A phenylalanine on a strand of the target, a DUF3108 domain-containing protein from Tautonia, marked this binding site: several side chains from one helix of a 91-residue minibinder gathered around it. All structures and outcomes here were predicted by computer, and none was measured.

Target sequence: MTRPIAATAALTLALIAPAAGGQMVEAPIYSSWSEFEPGTTLTLRTVTESQGSRLESTTTQRLVSIDDSQAVVEQVHRAGAGDSAEESTLKLRHRRWFPLPAGMTKEDIGKPINPLAEGSETLELAGRTFEARWYETKDQTEAGRAITRTWYSDEAPGQLLKAVTRVDAAKKTTTIELTEITTP

Starting binder: MTYYYLIAVLSENPEEVFKDYDEVVDKYVKEYGLSEEEKELLKAVARQTEVEPTTDGKIVVFSMFSGYRGLQRKVIRRLRKKGFKVLVSII

This is the structural model for those sequences.
């Protein structure tokens, strides 16, 4: 007996459907972990300085698992110091596929929309040297315009190396910086 | 090559939390003259990440692009005003 023609036709239609107007592309957050092994860990330190005050926190992320549909990352966030430190733990599931908005391309979601400036430079962080690409963006806040510069590298898990946000009208600066990478 | 901010919110009804988020995005886009593409992107990216259920309850997480710090603060303020417990996590 011949193979069911319906099964063959269904496979052909399935191959066509992913290309239609609701295009799905690989999400940047998933891609930022896809080149690394489970057990890979990073630490980011955040410092916010505003008018005589200084707040610090750290975020540690560990790749638990990754497959064809999602990346699972365990995140630990710590804020404060000493006995008053607060800690939270989340297990994040980052979906692989992202619904691409109409009028955009895959490249558009891998970088900021309408950056003020962009460039490349070598950056030394976490005891390592990275070839970084950076983007500068603006954002409107209640306290005034915020200017953010963000540095990325495919060589780092999570791709983020550093981000600096300034709100001049509020005399506020927030700095996020990669401080540690541990590989299994 | 994008950096995301994450906002964690304790709620038994994730759909209501996303409704509040979407309303803040709508107001933000209108107030600051952002494009329809940016609006769609901001709503889509917020839904990209889930939190595994815990024994302590249900948690909703938002992913946000870096450089939207004003939006982030408005979302946190709105949710706290409505009585949600917001467990802010950056990155």
């Amino acid at each position: 007996m011949t193979r069911p023609i319906a099964a063959t036709a269904a496979l052909t239609l399935a191959l066509i459907a992913p290309a239609a107007g609701g295009q799905m592309v690989e999400a940047p957050i998933y891609s930022s972990w896809s080149e690394f092994e489970p057990g890979t860990t990073l630490t980011l330190r955040t410092v916010t300085e505003s008018q005589g005050s200084r707040l610090e926190s750290t975020t540690t992320q560990r790749l638990v698992s990754i497959d064809d549909s999602q990346a699972v990352v365990e995140q630990v966030h710590r804020a404060g110091a000493g006995d008053s430190a607060e800690e939270s733990t989340l297990k994040l599931r980052h979906r692989r596929w992202f619904p691409l908005p109409a009028g955009m391309t895959k490249e558009d979601i891998g970088k900021p929309i309408n950056p003020l400036a962009e460039g490349s430079e070598t950056l030394e962080l976490a005891g390592r040297t990275f070839e970084a690409r950076w983007y500068e963006t603006k954002d409107q806040t209640e306290a005034g315009r915020a200017i953010t510069r963000t540095w990325y590298s495919d060589e780092a898990p999570g791709q983020l190396l550093k981000a600096v946000t300034r709100v001049d009208a509020a005399k506020k600066t927030t700095t996020i910086e990669l401080t540690e990478i541990t590989t299994p | 090559m994008t950096y995301y901010y994450l906002i964690a919110v304790l709620s038994e009804n994730p759909e209501e939390v996303f409704k509040d988020y979407d309303e803040v995005v709508d107001k933000y886009v209108k107030e600051y003259g952002l494009s329809e593409e940016e609006k769609e992107l901001l709503k889509a990216v917020a839904r990209q990440t889930e939190v595994e259920p815990t024994t302590d309850g249900k948690i909703v997480v938002f992913s946000m692009f870096s450089g939207y710090r004003g939006l982030q603060r408005k979302v946190i303020r709105r949710l706290r005003k409505k009585g949600f417990k917001v467990l802010v996590s950056i990155i």

That residue, the target's Phe98, lay against Leu41, Ala44, Val45 and Gln48 of the binder's second helix. Binder residues 48 to 52 paired their backbone with the target strand running from Lys91 to Arg95, while the first and third helices approached the target's Asp139. Each round tested a replacement in the working design, meaning the best design so far.

## Round 1: R69K

R69K left predicted affinity about as it was and was not kept. In the binder's third helix, arginine and lysine both hydrogen-bonded to the target's Asp139 through their backbone, and lysine also touched the target's Thr165. Preserving both the charge and that bond probably made the swap neutral.

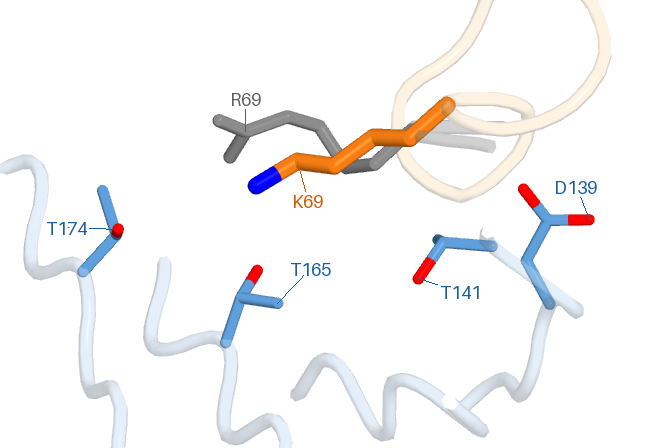
R69K, with the old side chain in gray, the new one in orange, and target residues Asp139, Thr141, Thr165 and Thr174 in blue. Dashes in these pictures mark polar contacts in a single prediction; only those that persist from model to model count as bonds in the text.

## Round 2: E40K

Were the binder to take on E40K, the prediction was for essentially unchanged binding, so Glu40 stayed. This second-helix glutamate only grazed the target's Pro101, whereas lysine rested against it. Neither formed a salt bridge with the target, which may be why reversing the charge mattered so little.

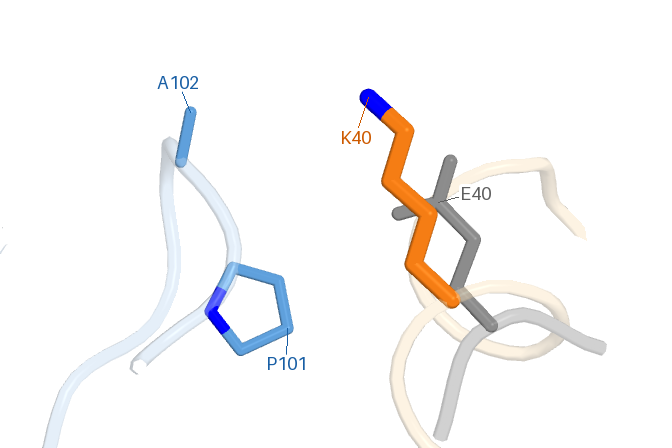
E40K beside the target's Pro101 and Ala102.

## Round 3: E40S

Modelled engagement of the target by the E40S variant persisted unchanged, and it too was set aside. Serine also settled against the target's Pro101, and the binder's Val51 picked up the target's Leu90. With acidic, basic and small polar residues faring alike, position 40 appeared tolerant.

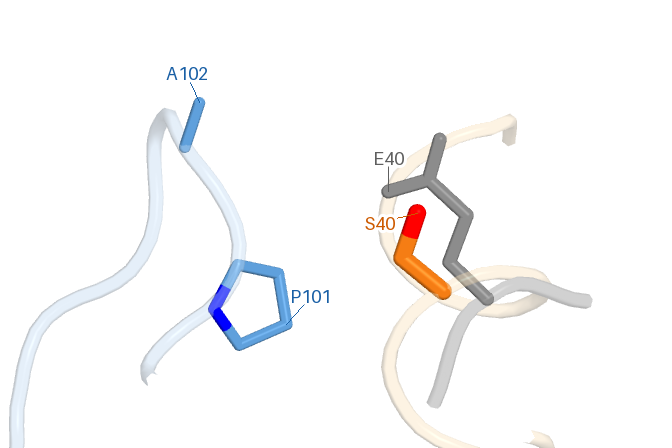
E40S with target residues Pro101 and Ala102.

## Round 4: E50R

When E50R was introduced into the working design, predicted binding declined, and the replacement was dropped. Glu50, in the binder's second strand, had formed a salt bridge with the target's Arg95. Arginine kept the backbone pairing with the target's Arg93 but set a positive charge beside Arg95, which also lost its hydrogen bond to the backbone of the binder's Arg47. Turning attraction into repulsion was the likely cost.

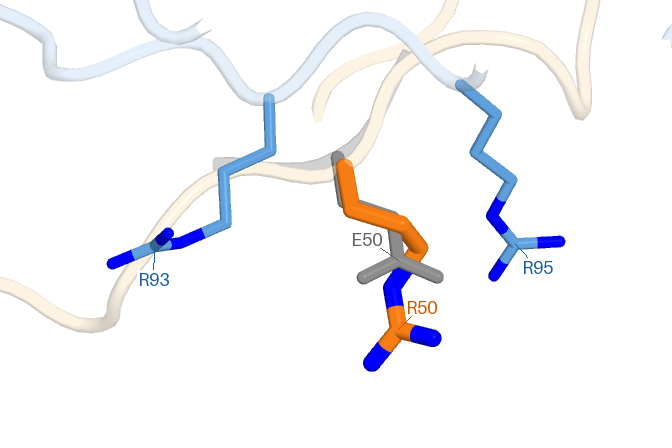
E50R facing the target's Arg93 and Arg95.

## Round 5: I59A

I59A improved predicted affinity for the target and entered the working design. Ile59, in the binder's third strand, had leaned on the target's Leu90, while alanine made no lasting contact. However, the binder's Val51 now met the target's Leu90 and Leu92, and its Glu40 met the target's Pro101. Removing bulk may have let the paired strands sit closer. Of these gains, only the Leu92 contact had not already appeared in variants that brought no benefit.

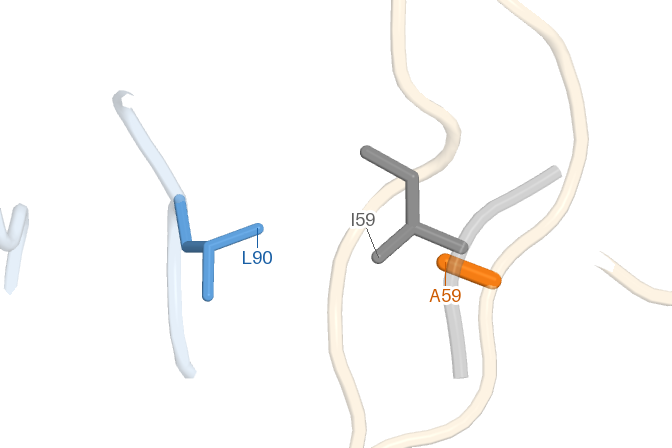
I59A next to the target's Leu90.

## Round 6: L41F

With L41F, the computed result was a large loss of binding, so leucine remained. From the second helix, Leu41 had filled a hydrophobic patch made by the target's Phe98, Pro101, Met104, Ile109 and Ile113. Phenylalanine retained only Ile113 and reached the target's Thr12 as the binder shifted position. The binder's Gln48 also lost its hydrogen bond to the backbone of the target's Trp97. The rigid ring was probably too large for a space that suited leucine.

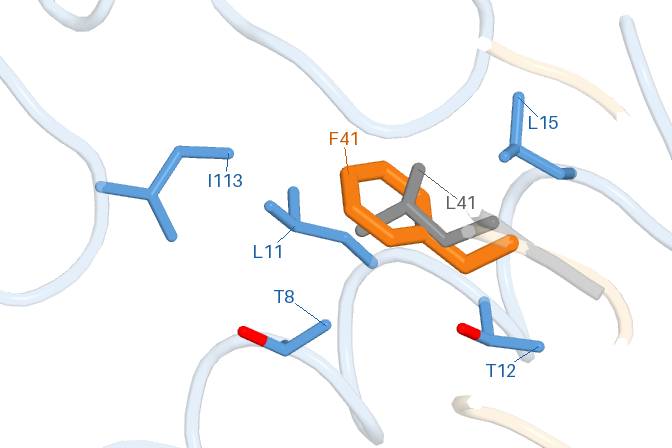
L41F, with the old binder laid onto the new pose, near target residues Thr8, Leu11, Thr12, Leu15 and Ile113.

## Round 7: E52A

Predicted engagement by the E52A variant waned sharply, and it was discarded. Glu52, in the loop after the binder's second strand, had paired its backbone with the target's Lys91 and formed a salt bridge with the target's Arg93. The variant could not be placed reliably on the target, so its contacts were unknown. Since alanine can still make backbone bonds, loss of the long acidic side chain was a plausible cause.

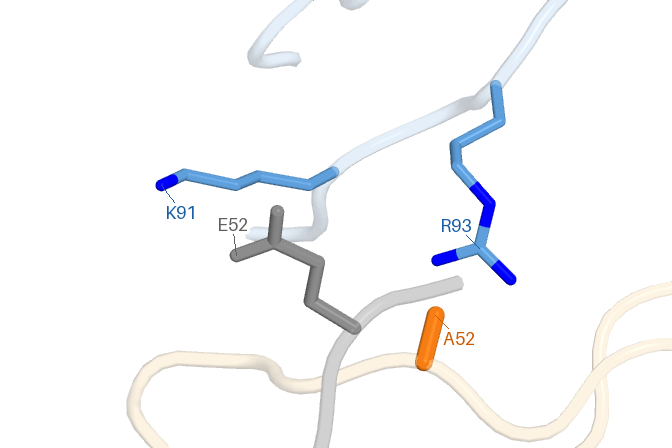
E52A with the target's Lys91 and Arg93.

## Round 8: D22F

When D22F was introduced, modelled binding declined, and the working design stood. Neither aspartate nor phenylalanine at this first-helix position touched the target consistently, so the contacts did not explain the loss.

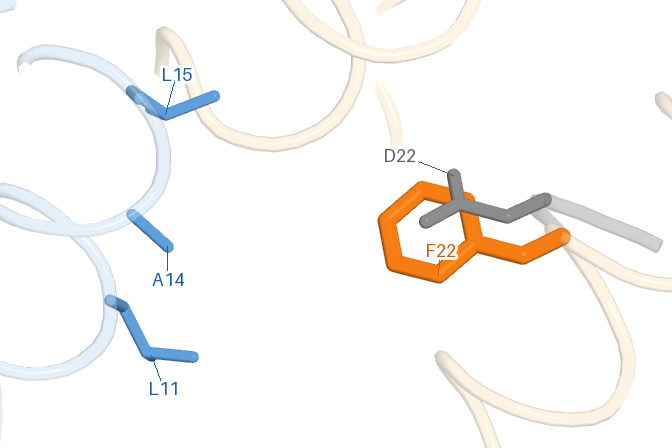
D22F with target residues Leu11, Ala14 and Leu15.

## Round 9: M1E

M1E weakened expected affinity and was not carried forward. The binder's N-terminal methionine had lain against the target's Tyr152. Glutamate instead made a backbone hydrogen bond with the target's Gly110, and the binder's Val51 came away from the target's Leu92. The bond apparently did not repay the lost nonpolar contact.

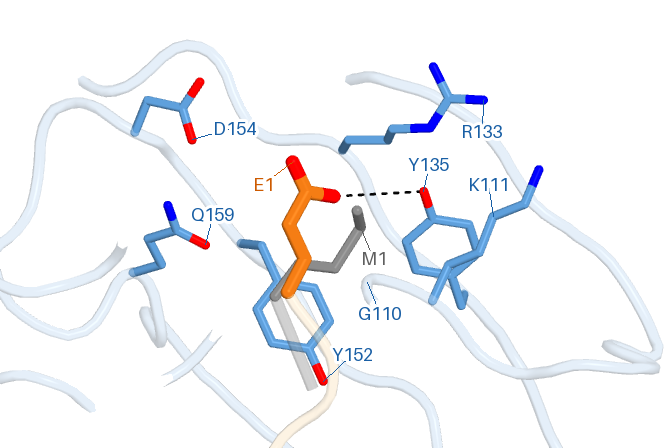
M1E among target residues including Gly110, Arg133, Tyr152 and Asp154.

## Round 10: D22R

Were the binder to adopt D22R, a large loss of binding was predicted, so Asp22 was retained. Arginine likewise found no stable partner, but the second helix changed its grip: binder residues Leu41 and Ala44 left the target's Phe98, and Glu40 left the target's Pro101. New contacts, including a salt bridge from the binder's Glu50 to the target's Arg93, did not compensate. As two very different replacements both hurt, aspartate may have supported the interface indirectly, perhaps through the binder's own shape.

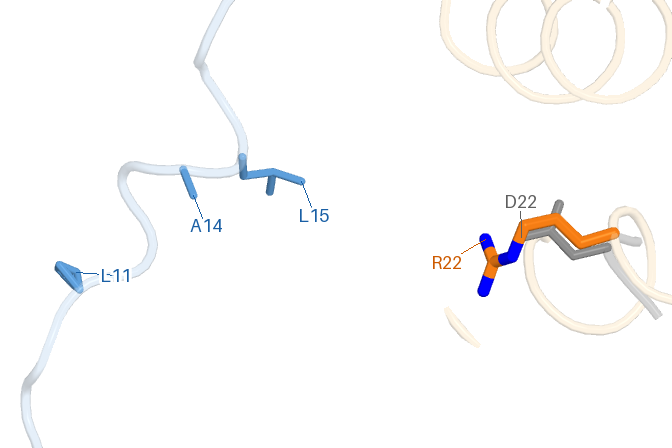
D22R with the target's Leu11, Ala14 and Leu15.

## Round 11: Y32R

Computed engagement of the target by the Y32R variant intensified, and Y32R joined I59A in the working design. Tyr32, in the binder's first helix, had simply rested on the target's Gln140. Arginine hydrogen-bonded to that residue's backbone and formed a salt bridge with the target's Asp139. The binder's Tyr28 also closed against Asp139, and its Arg69 gained contacts with the target's Ala146 and Thr165. A long, positive hydrogen-bond donor seemed well matched to this acidic stretch.

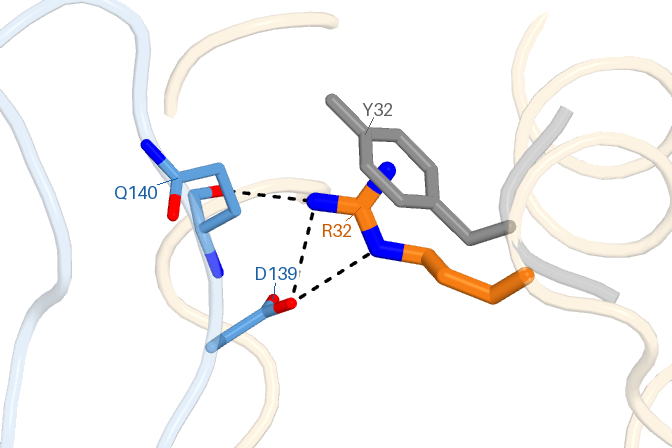
Y32R beside the target's Asp139 and Gln140.

## Round 12: I91M

When I91M was introduced, predicted binding held steady, and isoleucine stayed. The binder's C-terminal residue exchanged a contact with the target's Ile176 for one with its Leu44, apparently an even trade between hydrophobic partners.

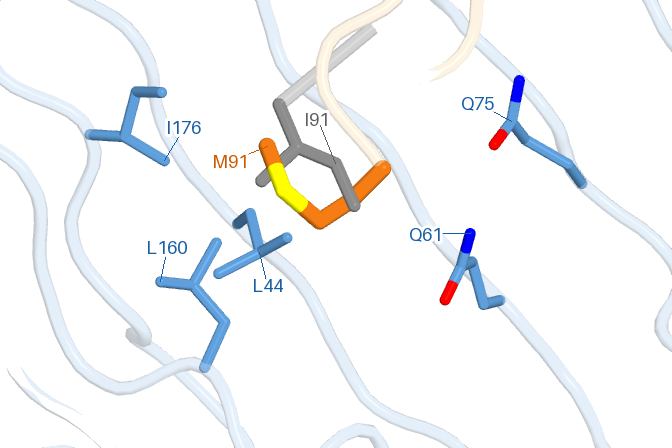
I91M, with the old binder laid onto the new pose, among target residues Leu44, Gln61, Gln75, Leu160 and Ile176.

## Round 13: T2P

T2P weakened modelled affinity and was rejected. Thr2, in the binder's N-terminal loop, had hydrogen-bonded to the backbone of the target's Gly110 and Lys111, whereas proline merely touched the target's Gln159. Proline has neither a backbone amide hydrogen nor a hydroxyl, which probably accounted for the decline.

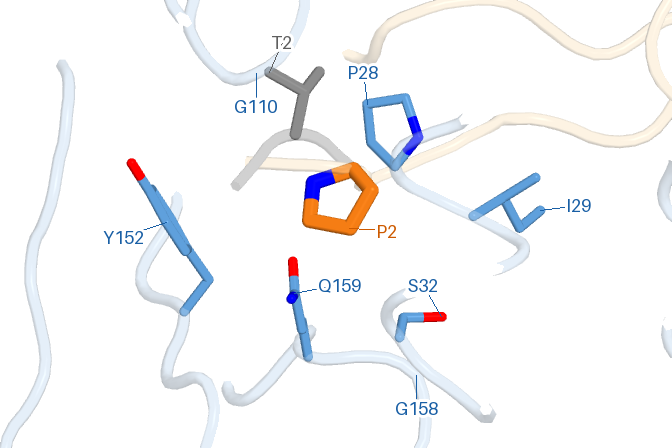
T2P with target residues including Pro28, Gly110, Tyr152 and Gln159.

## Round 14: I90V

With I90V, the expected result was no real change in binding, and it was not adopted. Ile90, in the binder's fourth strand, had touched the target's Thr59 and Gln75, while the shorter valine met its Thr46 and Ile176. Binder residues Ala8 and Val61 lost contact with the target's Leu90 and Leu92, respectively, suggesting that this region allowed some repacking.

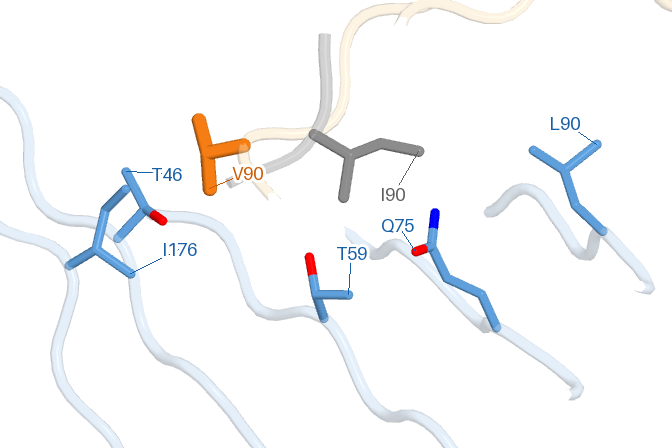
I90V among the target's Thr46, Thr59, Gln75, Leu90 and Ile176.

## Round 15: D56E

Predicted engagement by the D56E variant remained much the same, leaving the working design as it was. Neither acid at this binder loop position held a contact with the target. A new contact between the binder's Ile91 and the target's Thr59 brought no evident benefit.

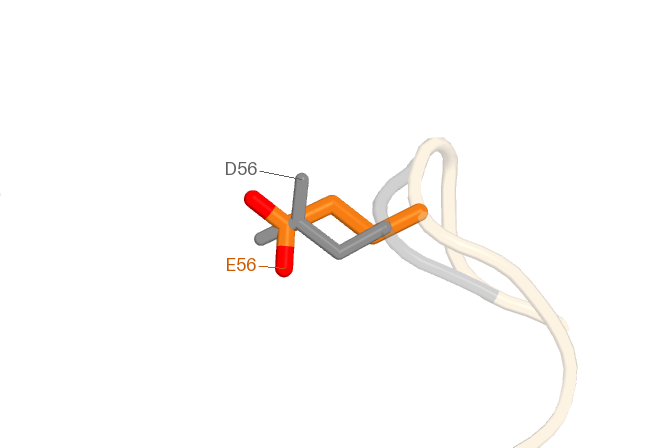
D56E, with no target residue close enough to be drawn.

## The resulting design

The best design overall was I59A+Y32R. Its predicted binding was far better than that of the start, and its interface was modelled with confidence.

Final binder: MTYYYLIAVLSENPEEVFKDYDEVVDKYVKERGLSEEEKELLKAVARQTEVEPTTDGKAVVFSMFSGYRGLQRKVIRRLRKKGFKVLVSII

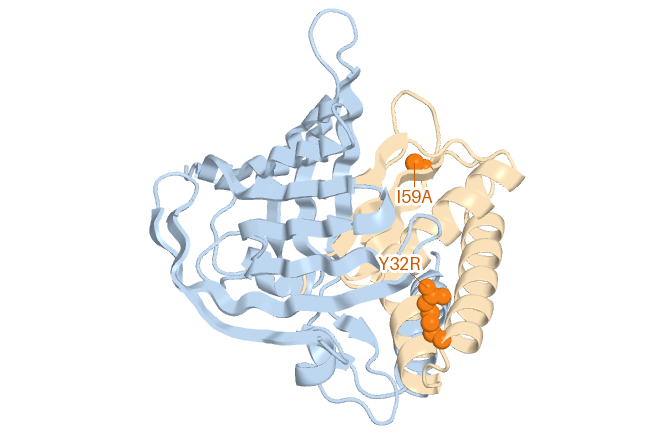
The whole final complex, with the target in pale blue, the binder in pale orange, and the side chains changed by I59A+Y32R as orange spheres.

The predictions favored a binder that offered leucine at position 41 to the hydrophobic patch around the target's Phe98. Along the paired strand, they favored glutamates at binder positions 50 and 52, facing the target's Arg95 and Arg93, and a small residue at 59, with the binder's Val51 against the target's Leu90 and Leu92. Arginine at binder position 32 suited the target's Asp139. At the binder's N-terminus, nonpolar Met1 and hydrogen-bonding Thr2 suited the target's Tyr152 and Gly110.

Binder positions 40, 56, 69, 90 and 91 tolerated the replacements tried, without gain. The predictions argued against a bulky ring at 41, a positive charge at 50, trimming the glutamate at 52, an acid at 1 and proline at 2. They also argued against replacing the binder's Asp22, even though it made no lasting contact with the target.